# Editing a minibinder for a CBM6 domain-containing protein

The target is a CBM6 domain-containing protein from a Myxococcales bacterium.

Target sequence: MATKANFEVIWFYQHLGDNEGDLPTNAQWEGDATSERVFHIEGRPTGTGYITLQVYDVEQNDHQIKINGRFLPGYDIRPSGTKTWATWTDVIEHDVLRQGRNTIQIVRNRSDHDNFIIDNVIVHWKEQG

Starting binder sequence: NNSEAELALFKSKLEQLKEFPPKVFNAISLAMLESGESSGILEEVLRDVAELEAKLEEILAGATPANVEEAQRQVREALQEAIAKFKAYRRAQ

The predicted pose of the binder on its target:
């Protein structure tokens, strides 16, 4: 049998930035990085996966994604526009995701003044059927 | 008190469910459809996504500044229930 797609949702709804007051929202203020979240993969992930991120009010580049303690290489979260939602996808290279326990965290670019919300993040992988 | 701003955020996110093709769409519904197709249960998933999207529309229609946090919770719960139902059905295949 060919591989089957699977996914997990990480429910953040967290506000990152350098100043809580710069974006009026009830999203949980976390400052420089989201809480670190755990997700489980029961099957064996094969090949490349991908990540989908729902973001609001991203105005600068270079915010980073950390999976299993490793920053995804060359990745940034692209601007969504002022007071605008966007959903972005990017590639997770092979051997980043692992069977069992995985962690994820979003880390803002601390060299800018961007204030944004990271909402749902979806990790997608393929596994043997 | 961020209730007016919070409602604007919530409405703008959910209005994107109506755009075609969705610029920002319910990414969770799309994940269920992709996984359902690869698992051979696409018809079941299409029905469940349609029901979910109708429920999300209903929640949006009732959202006000006074109830926005409740509306947000209802959306999250509806999504979590749909995902749980999908995962259980996929596992049973």
């Amino acid at each position: 049998m060919a591989t089957k797609a699977n996914f997990e949702v990480i429910w953040f709804y967290q506000h990152l930035g350098d100043n809580e007051g710069d974006l009026p929202t009830n999203a949980q203020w976390e400052g420089d990085a989201t809480s670190e979240r755990v997700f489980h993969i029961e099957g064996r992930p094969t090949g490349t996966g991908y990540i989908t991120l729902q973001v609001y009010d991203v105005e600068q580049n270079d915010h980073q994604i950390k999976i299993n303690g490793r920053f995804l290489p060359g990745y940034d979260i692209r601007p969504s526009g002022t007071k605008t939602w966007a959903t972005w996808t990017d590639v997770i290279e092979h051997d980043v995701l692992r069977q069992g326990r995985n962690t994820i965290q979003i880390v803002r670019n601390r060299s800018d003044h961007d204030n944004f919300i990271i909402d749902n993040v979806i990790v997608h992988w393929k596994e043997q059927g | 008190n961020n209730s007016e701003a919070e409602l604007a955020l919530f409405k703008s996110k959910l209005e994107q469910l109506k755009e075609f093709p969705p610029k920002v769409f319910n990414a969770i519904s799309l994940a269920m459809l992709e996984s359902g197709e690869s698992s051979g249960i696409l018809e079941e998933v299409l029905r469940d996504v349609a029901e979910l999207e109708a429920k999300l529309e209903e929640i949006l229609a009732g959202a006000t500044p006074a109830n926005v946090e409740e509306a947000q919770r209802q959306v999250r719960e509806a999504l979590q229930e749909a995902i749980a139902k999908f995962k259980a059905y996929r596992r049973a295949q």

All structures and outcomes here are model predictions, and none has been tested experimentally.

## Trial 1: Val24Ser/Ile83Val

Is Val24Ser/Ile83Val likely to hurt the binder's interaction with the target? No, it is predicted to help. On helix 1, Val24 rests against target Ala86, whereas serine hydrogen-bonds to target Gln54 and Asn120. On helix 3, the smaller Val83 keeps isoleucine's contacts with target Phe7 and Trp11, though binder Arg76 leaves that tryptophan. The new hydrogen bonds may explain the gain. Both edits enter the running best.

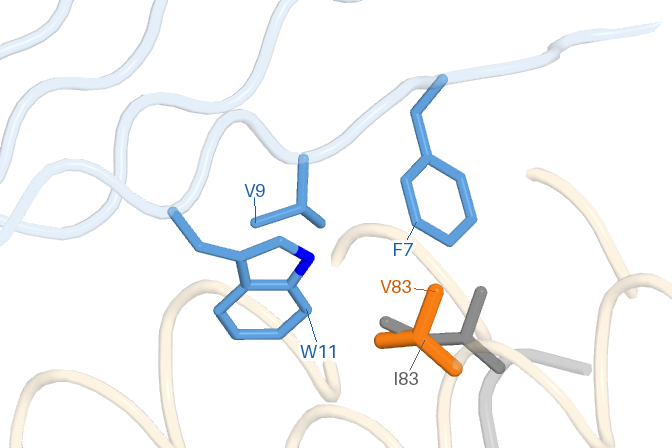
Ile83Val beside target Phe7, Val9 and Trp11, with the old side chain gray, the new one orange and target residues blue. Dashes in these pictures mark polar contacts in a single prediction; the text goes by what most predictions agree on, which may be fewer bonds.

## Trial 2: Lys13Arg/Ile28Phe

Does the Lys13Arg/Ile28Phe variant bind less or more avidly than the running best? Much less avidly, the model predicts. On helix 1, Arg13 trades lysine's contact with target Asn26 for target Tyr13, Trp85 and a salt bridge to Asp119. Ile28 lies against target Trp11, but phenylalanine only grazes target Ala5, and binder Gln72 loses its hydrogen bond to target Tyr13. The bulky ring may fit poorly enough to outweigh the salt bridge. Neither edit is kept.

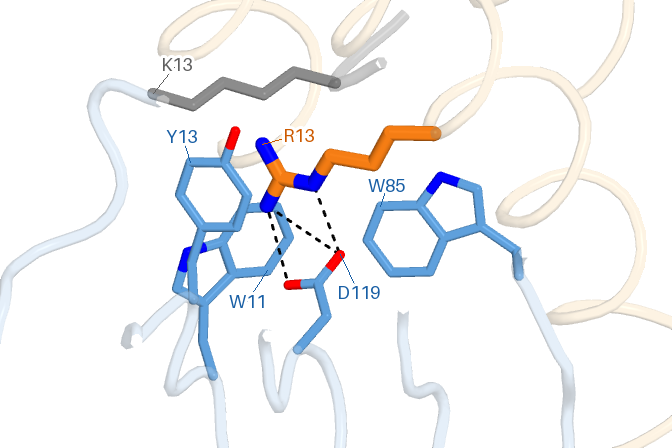
Lys13Arg with target Trp11, Tyr13, Trp85 and Asp119, the old binder laid onto the new pose.

## Trial 3: Ser12Glu/Glu34Ile/Arg90His

True or false: the Ser12Glu/Glu34Ile/Arg90His variant binds less tightly than the running best. True, its predicted binding is weaker. Glu12 reaches target Trp85, where serine only brushed target Pro24. However, Ile34 cannot make glutamate's hydrogen bond to target Tyr50. On helix 3, His90 still holds the target's Ala5 backbone and Asn6 but lacks arginine's salt bridge to target Glu127. These polar losses probably outweigh the added contact, and the edits are dropped.

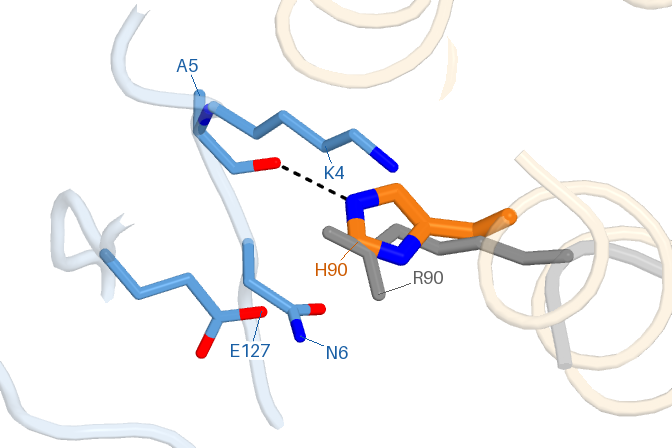
Arg90His beside target Lys4, Ala5, Asn6 and Glu127.

## Trial 4: Met32Phe/Glu69Asp

For binding, is Met32Phe/Glu69Asp an improvement or a regression over the running best? A large predicted regression. Phe32 on helix 1 meets target Phe7 just as methionine does, and Asp69 on helix 3 turns a glancing contact with target Asn26 into a hydrogen bond. The contacts do not explain the loss, though a rigid ring may fit worse than flexible methionine. Both edits are discarded.

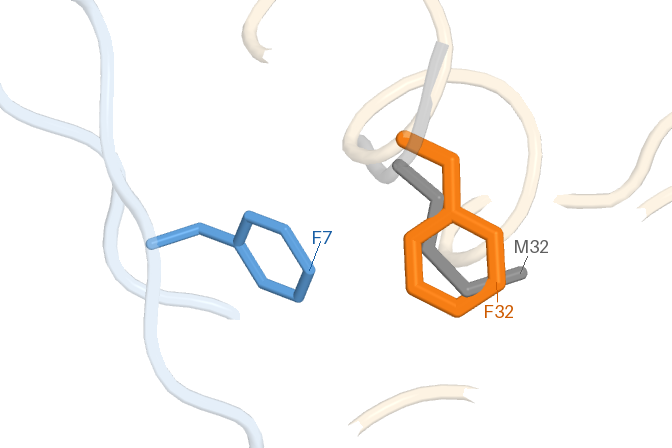
Met32Phe next to target Phe7.

## Trial 5: Ala31Phe/Glu34Ile/Arg90Tyr

If the binder carried Ala31Phe/Glu34Ile/Arg90Tyr, would its binding get stronger? No, it is expected to weaken. Phe31 extends alanine's contact with target Phe7 to Thr52, Ile122 and His124. Ile34 again forfeits the hydrogen bond to target Tyr50. Tyr90 hydrogen-bonds to target Glu127, but gives up both the salt bridge and the bond to the target's Ala5 backbone. Extra packing apparently cannot repay these losses, so the running best stands.

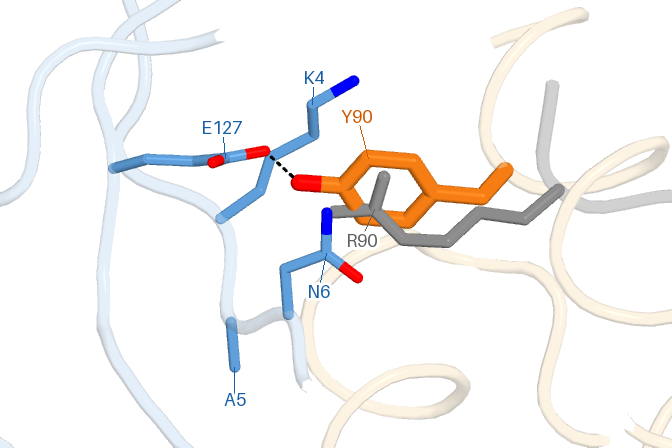
Arg90Tyr beside target Lys4, Ala5, Asn6 and Glu127.

## Trial 6: Glu19Leu/Ile28Leu/Gln80Met

Is Glu19Leu/Ile28Leu/Gln80Met likely to hurt the interaction? Yes, and the predicted harm is large. On helix 1, Glu19 touches target Trp85 and hydrogen-bonds to its backbone, while leucine finds no lasting partner. Leu28 moves from target Trp11 to Phe7 and Ile122, and Met80 on helix 3 keeps glutamine's contact with target Trp11. The lost bond or the altered branching at position 28 could be responsible. None of the edits is kept.

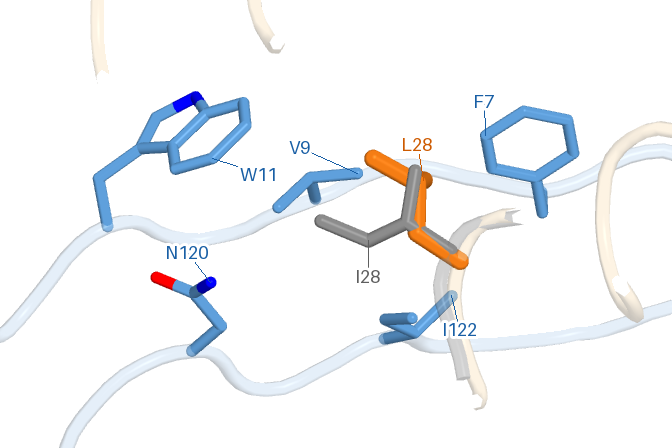
Ile28Leu among target Phe7, Val9, Trp11, Asn120 and Ile122.

## Trial 7: Gln16Arg/Lys87Tyr

Does the Gln16Arg/Lys87Tyr variant bind less or more avidly than the running best? Far less avidly, by prediction. The model cannot place this binder reliably, so only the old contacts offer clues. Gln16 on helix 1 lies against target Tyr56 and has a backbone hydrogen bond with target Trp85. Lys87 on helix 3 rests on target Phe7, hydrogen-bonds to its backbone and to Asn6, and forms a salt bridge with Glu8. Tyrosine lacks the charge for that arrangement, though either edit could be at fault. Both are dropped.

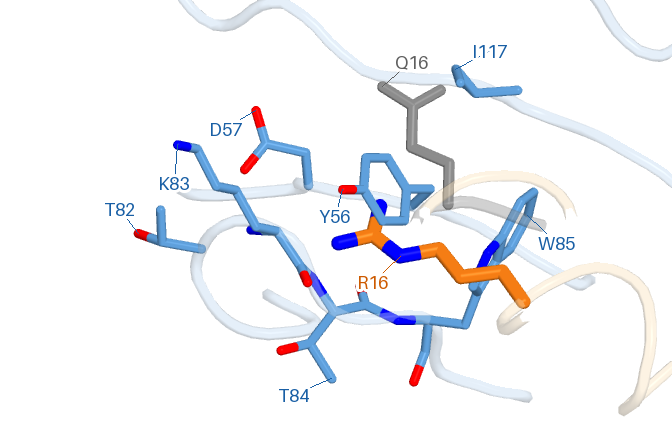
Gln16Arg with target Tyr56, Trp85 and their neighbors, the variant laid onto the earlier design's pose.

## Trial 8: Glu69Asn/Lys87Gln

True or false: the Glu69Asn/Lys87Gln variant binds less tightly than the running best. True, predicted binding falls sharply, again without a trustworthy pose. Glu69 only skims target Asn26, so the change to Lys87 is the likelier cause. Glutamine can donate hydrogen bonds, but it is shorter and cannot form a salt bridge with target Glu8. The running best is unchanged.

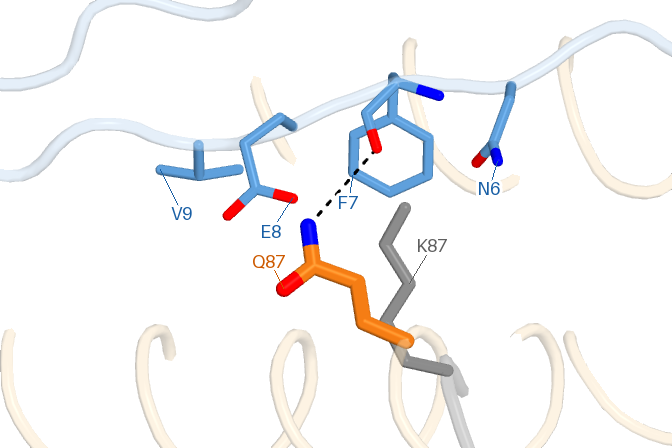
Lys87Gln beside target Asn6, Phe7, Glu8 and Val9.

## Trial 9: Phe20Gln/Ser39Val

Is Phe20Gln/Ser39Val an improvement or a regression for binding? A predicted improvement. On helix 1, Phe20 sits against target Trp85 and Asp119, whereas glutamine makes no persistent contact in this model. Val39 settles against target Lys4, which serine hardly reaches, and binder Ser38 gains contact with target Ala5. The benefit may come from this snugger packing or from removing a hydrophobic ring beside a carboxylate. Both edits join the running best.

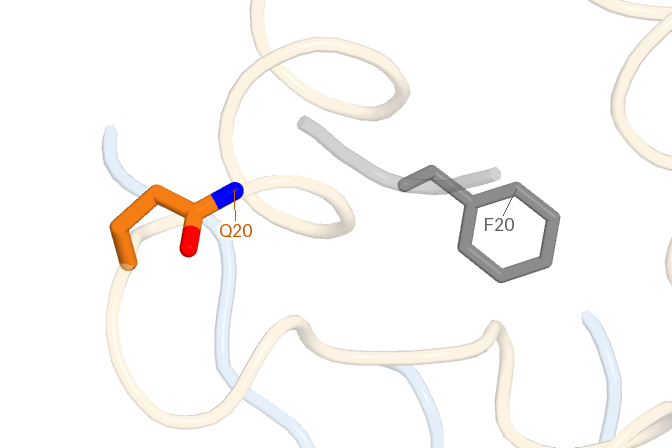
Phe20Gln, the old binder laid onto the new pose, with no target residue close enough to be drawn.

## Trial 10: Leu9Phe/Lys13Leu/Tyr89Arg

If the binder carried Leu9Phe/Lys13Leu/Tyr89Arg, would its binding get stronger? Yes, it is predicted to strengthen. Leu9 contacts target Tyr56 and Trp85, while phenylalanine lies along the target loop of Pro24, Thr25 and Asn26. Leu13 joins it at target Asn26, abandoning lysine's contact with target Trp85 and salt bridge to Asp119. Position 89 on helix 3 has no stable contact before or after. Nonpolar packing against the loop plausibly drives the gain, and all three edits are carried forward.

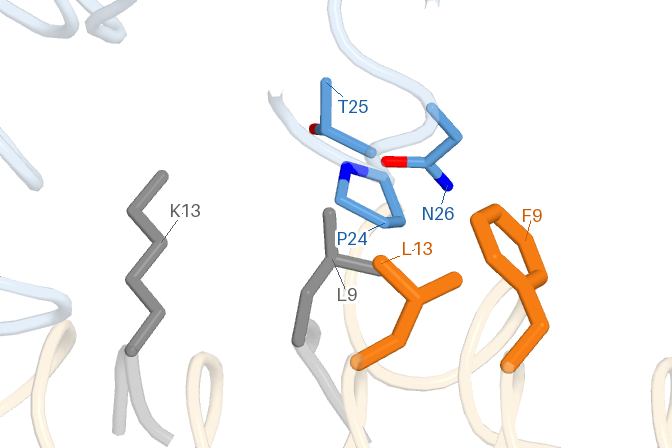
Leu9Phe and Lys13Leu with target Pro24, Thr25 and Asn26, the old binder laid onto the new pose.

## Trial 11: Leu13Phe/Ser38Asp/Val39Ala

Is Leu13Phe/Ser38Asp/Val39Ala likely to hurt the interaction? Yes, the model suggests it does. Phe13 leaves target Asn26 for Trp85. Asp38 keeps serine's hydrogen bond to the target's Ala5 backbone but packs less around it, and Ala39 falls short of target Lys4. Binder Ser24 and Glu69 also lose hydrogen bonds to target Asn120 and Asn26, respectively. Despite some new contacts elsewhere, the helix seems less well seated, and the edits are dropped.

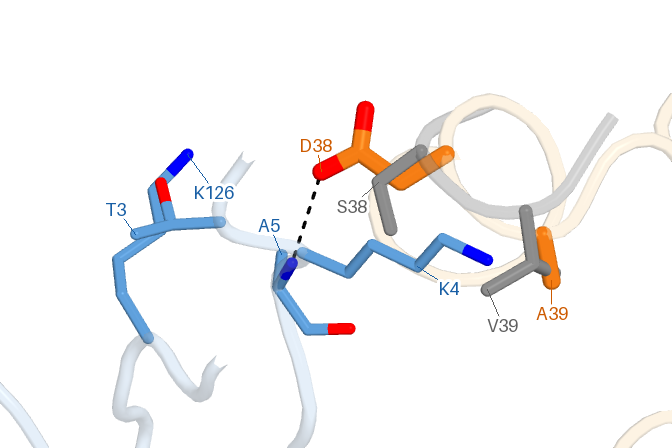
Ser38Asp and Val39Ala beside target Thr3, Lys4, Ala5 and Lys126.

## Trial 12: Glu19Arg/Lys23Glu/Ala31Asp

Does the Glu19Arg/Lys23Glu/Ala31Asp variant bind less or more avidly than the running best? The prediction is much less avidly, with no dependable pose. Glu19 now only brushes the target, but Lys23 on helix 1 lies across target Trp85 and Ala86 and has a backbone hydrogen bond with target Gln54. Ala31 faces target Phe7, where burying an aspartate would probably be costly. The charge reversals could also contribute. All three edits are discarded.

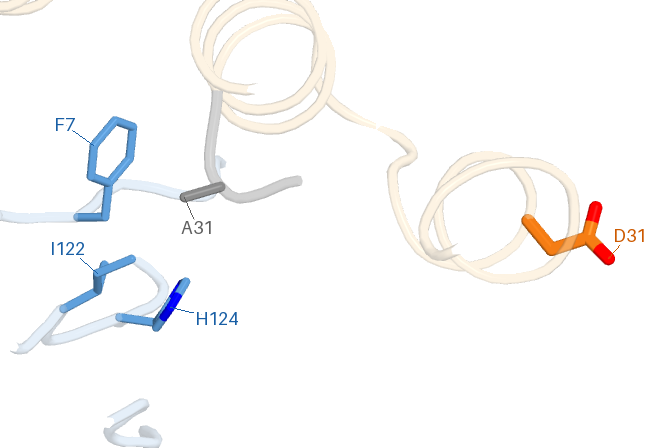
Ala31Asp with target Phe7, Ile122 and His124, the variant laid onto the earlier design's pose.

## Trial 13: Gln20Arg/Val39Ser

True or false: the Gln20Arg/Val39Ser variant binds less tightly than the running best. False; predicted binding is roughly equal. In the running best, Gln20 now touches target Trp85 and hydrogen-bonds to Asp119. Arginine makes that bond a salt bridge and also reaches target Tyr13. Meanwhile, Ser39 loosens contact with target Lys4, and binder Ser38 packs less against target Ala5. The changes may cancel, or each may matter little. Neither is adopted.

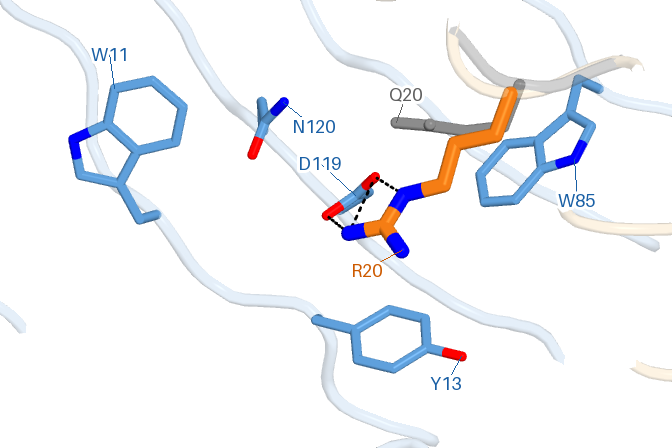
Gln20Arg among target Trp11, Tyr13, Trp85, Asp119 and Asn120.

## Trial 14: Gln16Val/Glu19His/Lys87Trp

For binding, is Gln16Val/Glu19His/Lys87Trp an improvement or a regression? A steep regression in the model. Val16 touches target Trp85 but loses the backbone hydrogen bond there and the contact with target Tyr56. His19 has no regular partner. Trp87 stays against target Phe7 without lysine's hydrogen bonds to that residue's backbone and Asn6. Those bonds probably matter, since every replacement of Lys87 fares badly, although none is tested alone. The edits are dropped.

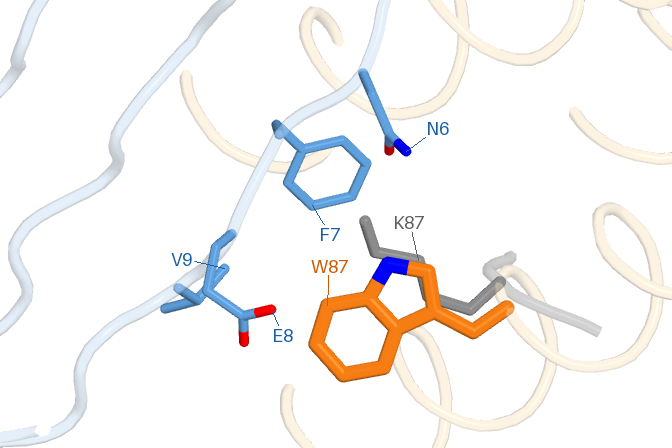
Lys87Trp beside target Asn6, Phe7, Glu8 and Val9.

## Trial 15: Leu30His/Ser35Ala

If the binder carried Leu30His/Ser35Ala, would its binding get stronger? No, it is expected to stay about the same. On helix 1, His30 hydrogen-bonds to target Tyr50, where leucine has no consistent contact. Ala35 still meets target Phe7 but lacks the hydroxyl that bonds to the target's Ala5 backbone. One hydrogen bond may offset the other, and the running best stays.

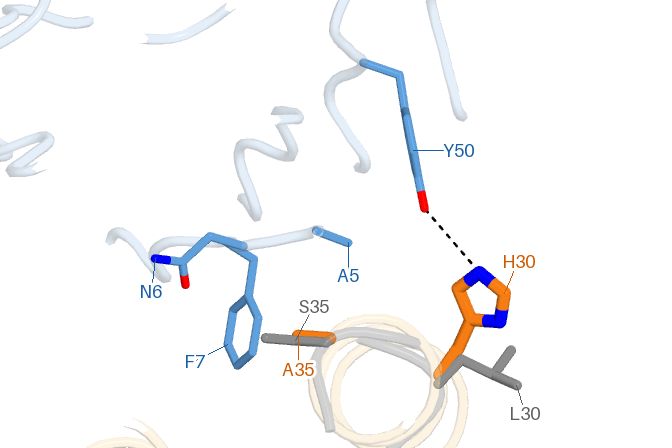
Ser35Ala and Leu30His with target Ala5, Asn6, Phe7 and Tyr50.

## Trial 16: Glu34Lys/Arg76His

Is Glu34Lys/Arg76His likely to hurt the interaction? No, predicted binding is about unchanged. Lys34 loses contact with target Ala5 but preserves the hydrogen bond to Tyr50, whose hydroxyl can both donate and accept. On helix 3, His76 rests on target Trp11, whereas arginine skims target Tyr13. Hydrogen bonding at position 34 seems to matter more than charge. Neither edit is kept.

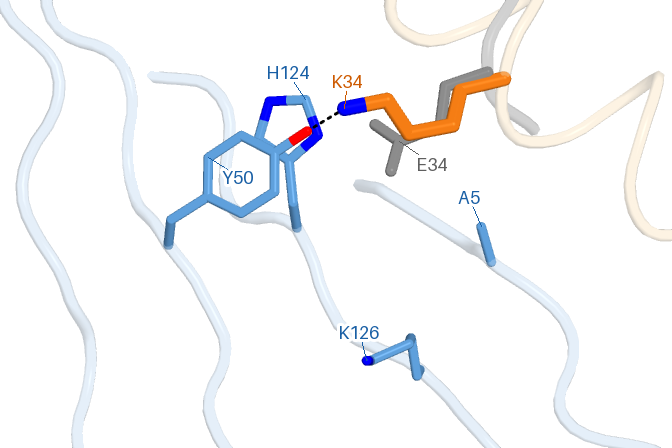
Glu34Lys near target Ala5, Tyr50, His124 and Lys126.

## The overall best

The design from trial 10 is the overall best. It carries Leu9Phe/Lys13Leu/Phe20Gln/Val24Ser/Ser39Val/Ile83Val/Tyr89Arg, has a confidently modelled interface and is predicted to bind far better than the start.

Final binder sequence: NNSEAELAFFKSLLEQLKEQPPKSFNAISLAMLESGESVGILEEVLRDVAELEAKLEEILAGATPANVEEAQRQVREALQEAVAKFKARRRAQ

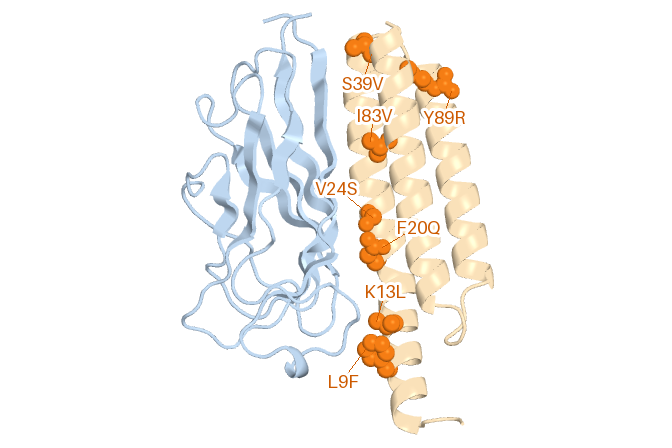
The whole final complex, with the target pale blue, the binder pale orange and side chains that differ from the start as orange spheres.

## What this target wants from a binder

Because every trial combines edits, preferences at single positions are inferences.

Along the target strand from Lys4 to Phe7, the predictions favor long, positive side chains on binder helix 3: Lys87 bonding to target Asn6 and the Phe7 backbone, and Arg90 to the target's Ala5 backbone and Glu127. Binder position 34 suits a hydrogen-bonding partner for target Tyr50, of either charge. Binder Ala31, Met32 and Phe86 surround target Phe7 with nonpolar surface, while Leu79 and Val83 cover target Trp11 and Val9.

Farther along the interface, the predictions favor nonpolar Phe9 and Leu13 against the target's Pro24 to Asn26 loop, Gln16 and Lys23 around target Trp85, a polar residue at binder position 20 facing target Asp119, and the small Ser24 bonding to target Asn120.

The predictions disfavor variants that replace binder Lys87, Arg90, Gln16 or Ile28, put isoleucine at 34, add rings at 31 or 32, or place an acid at 31. Added packing or a new salt bridge is no assurance of better predicted binding, especially when existing hydrogen bonds are lost.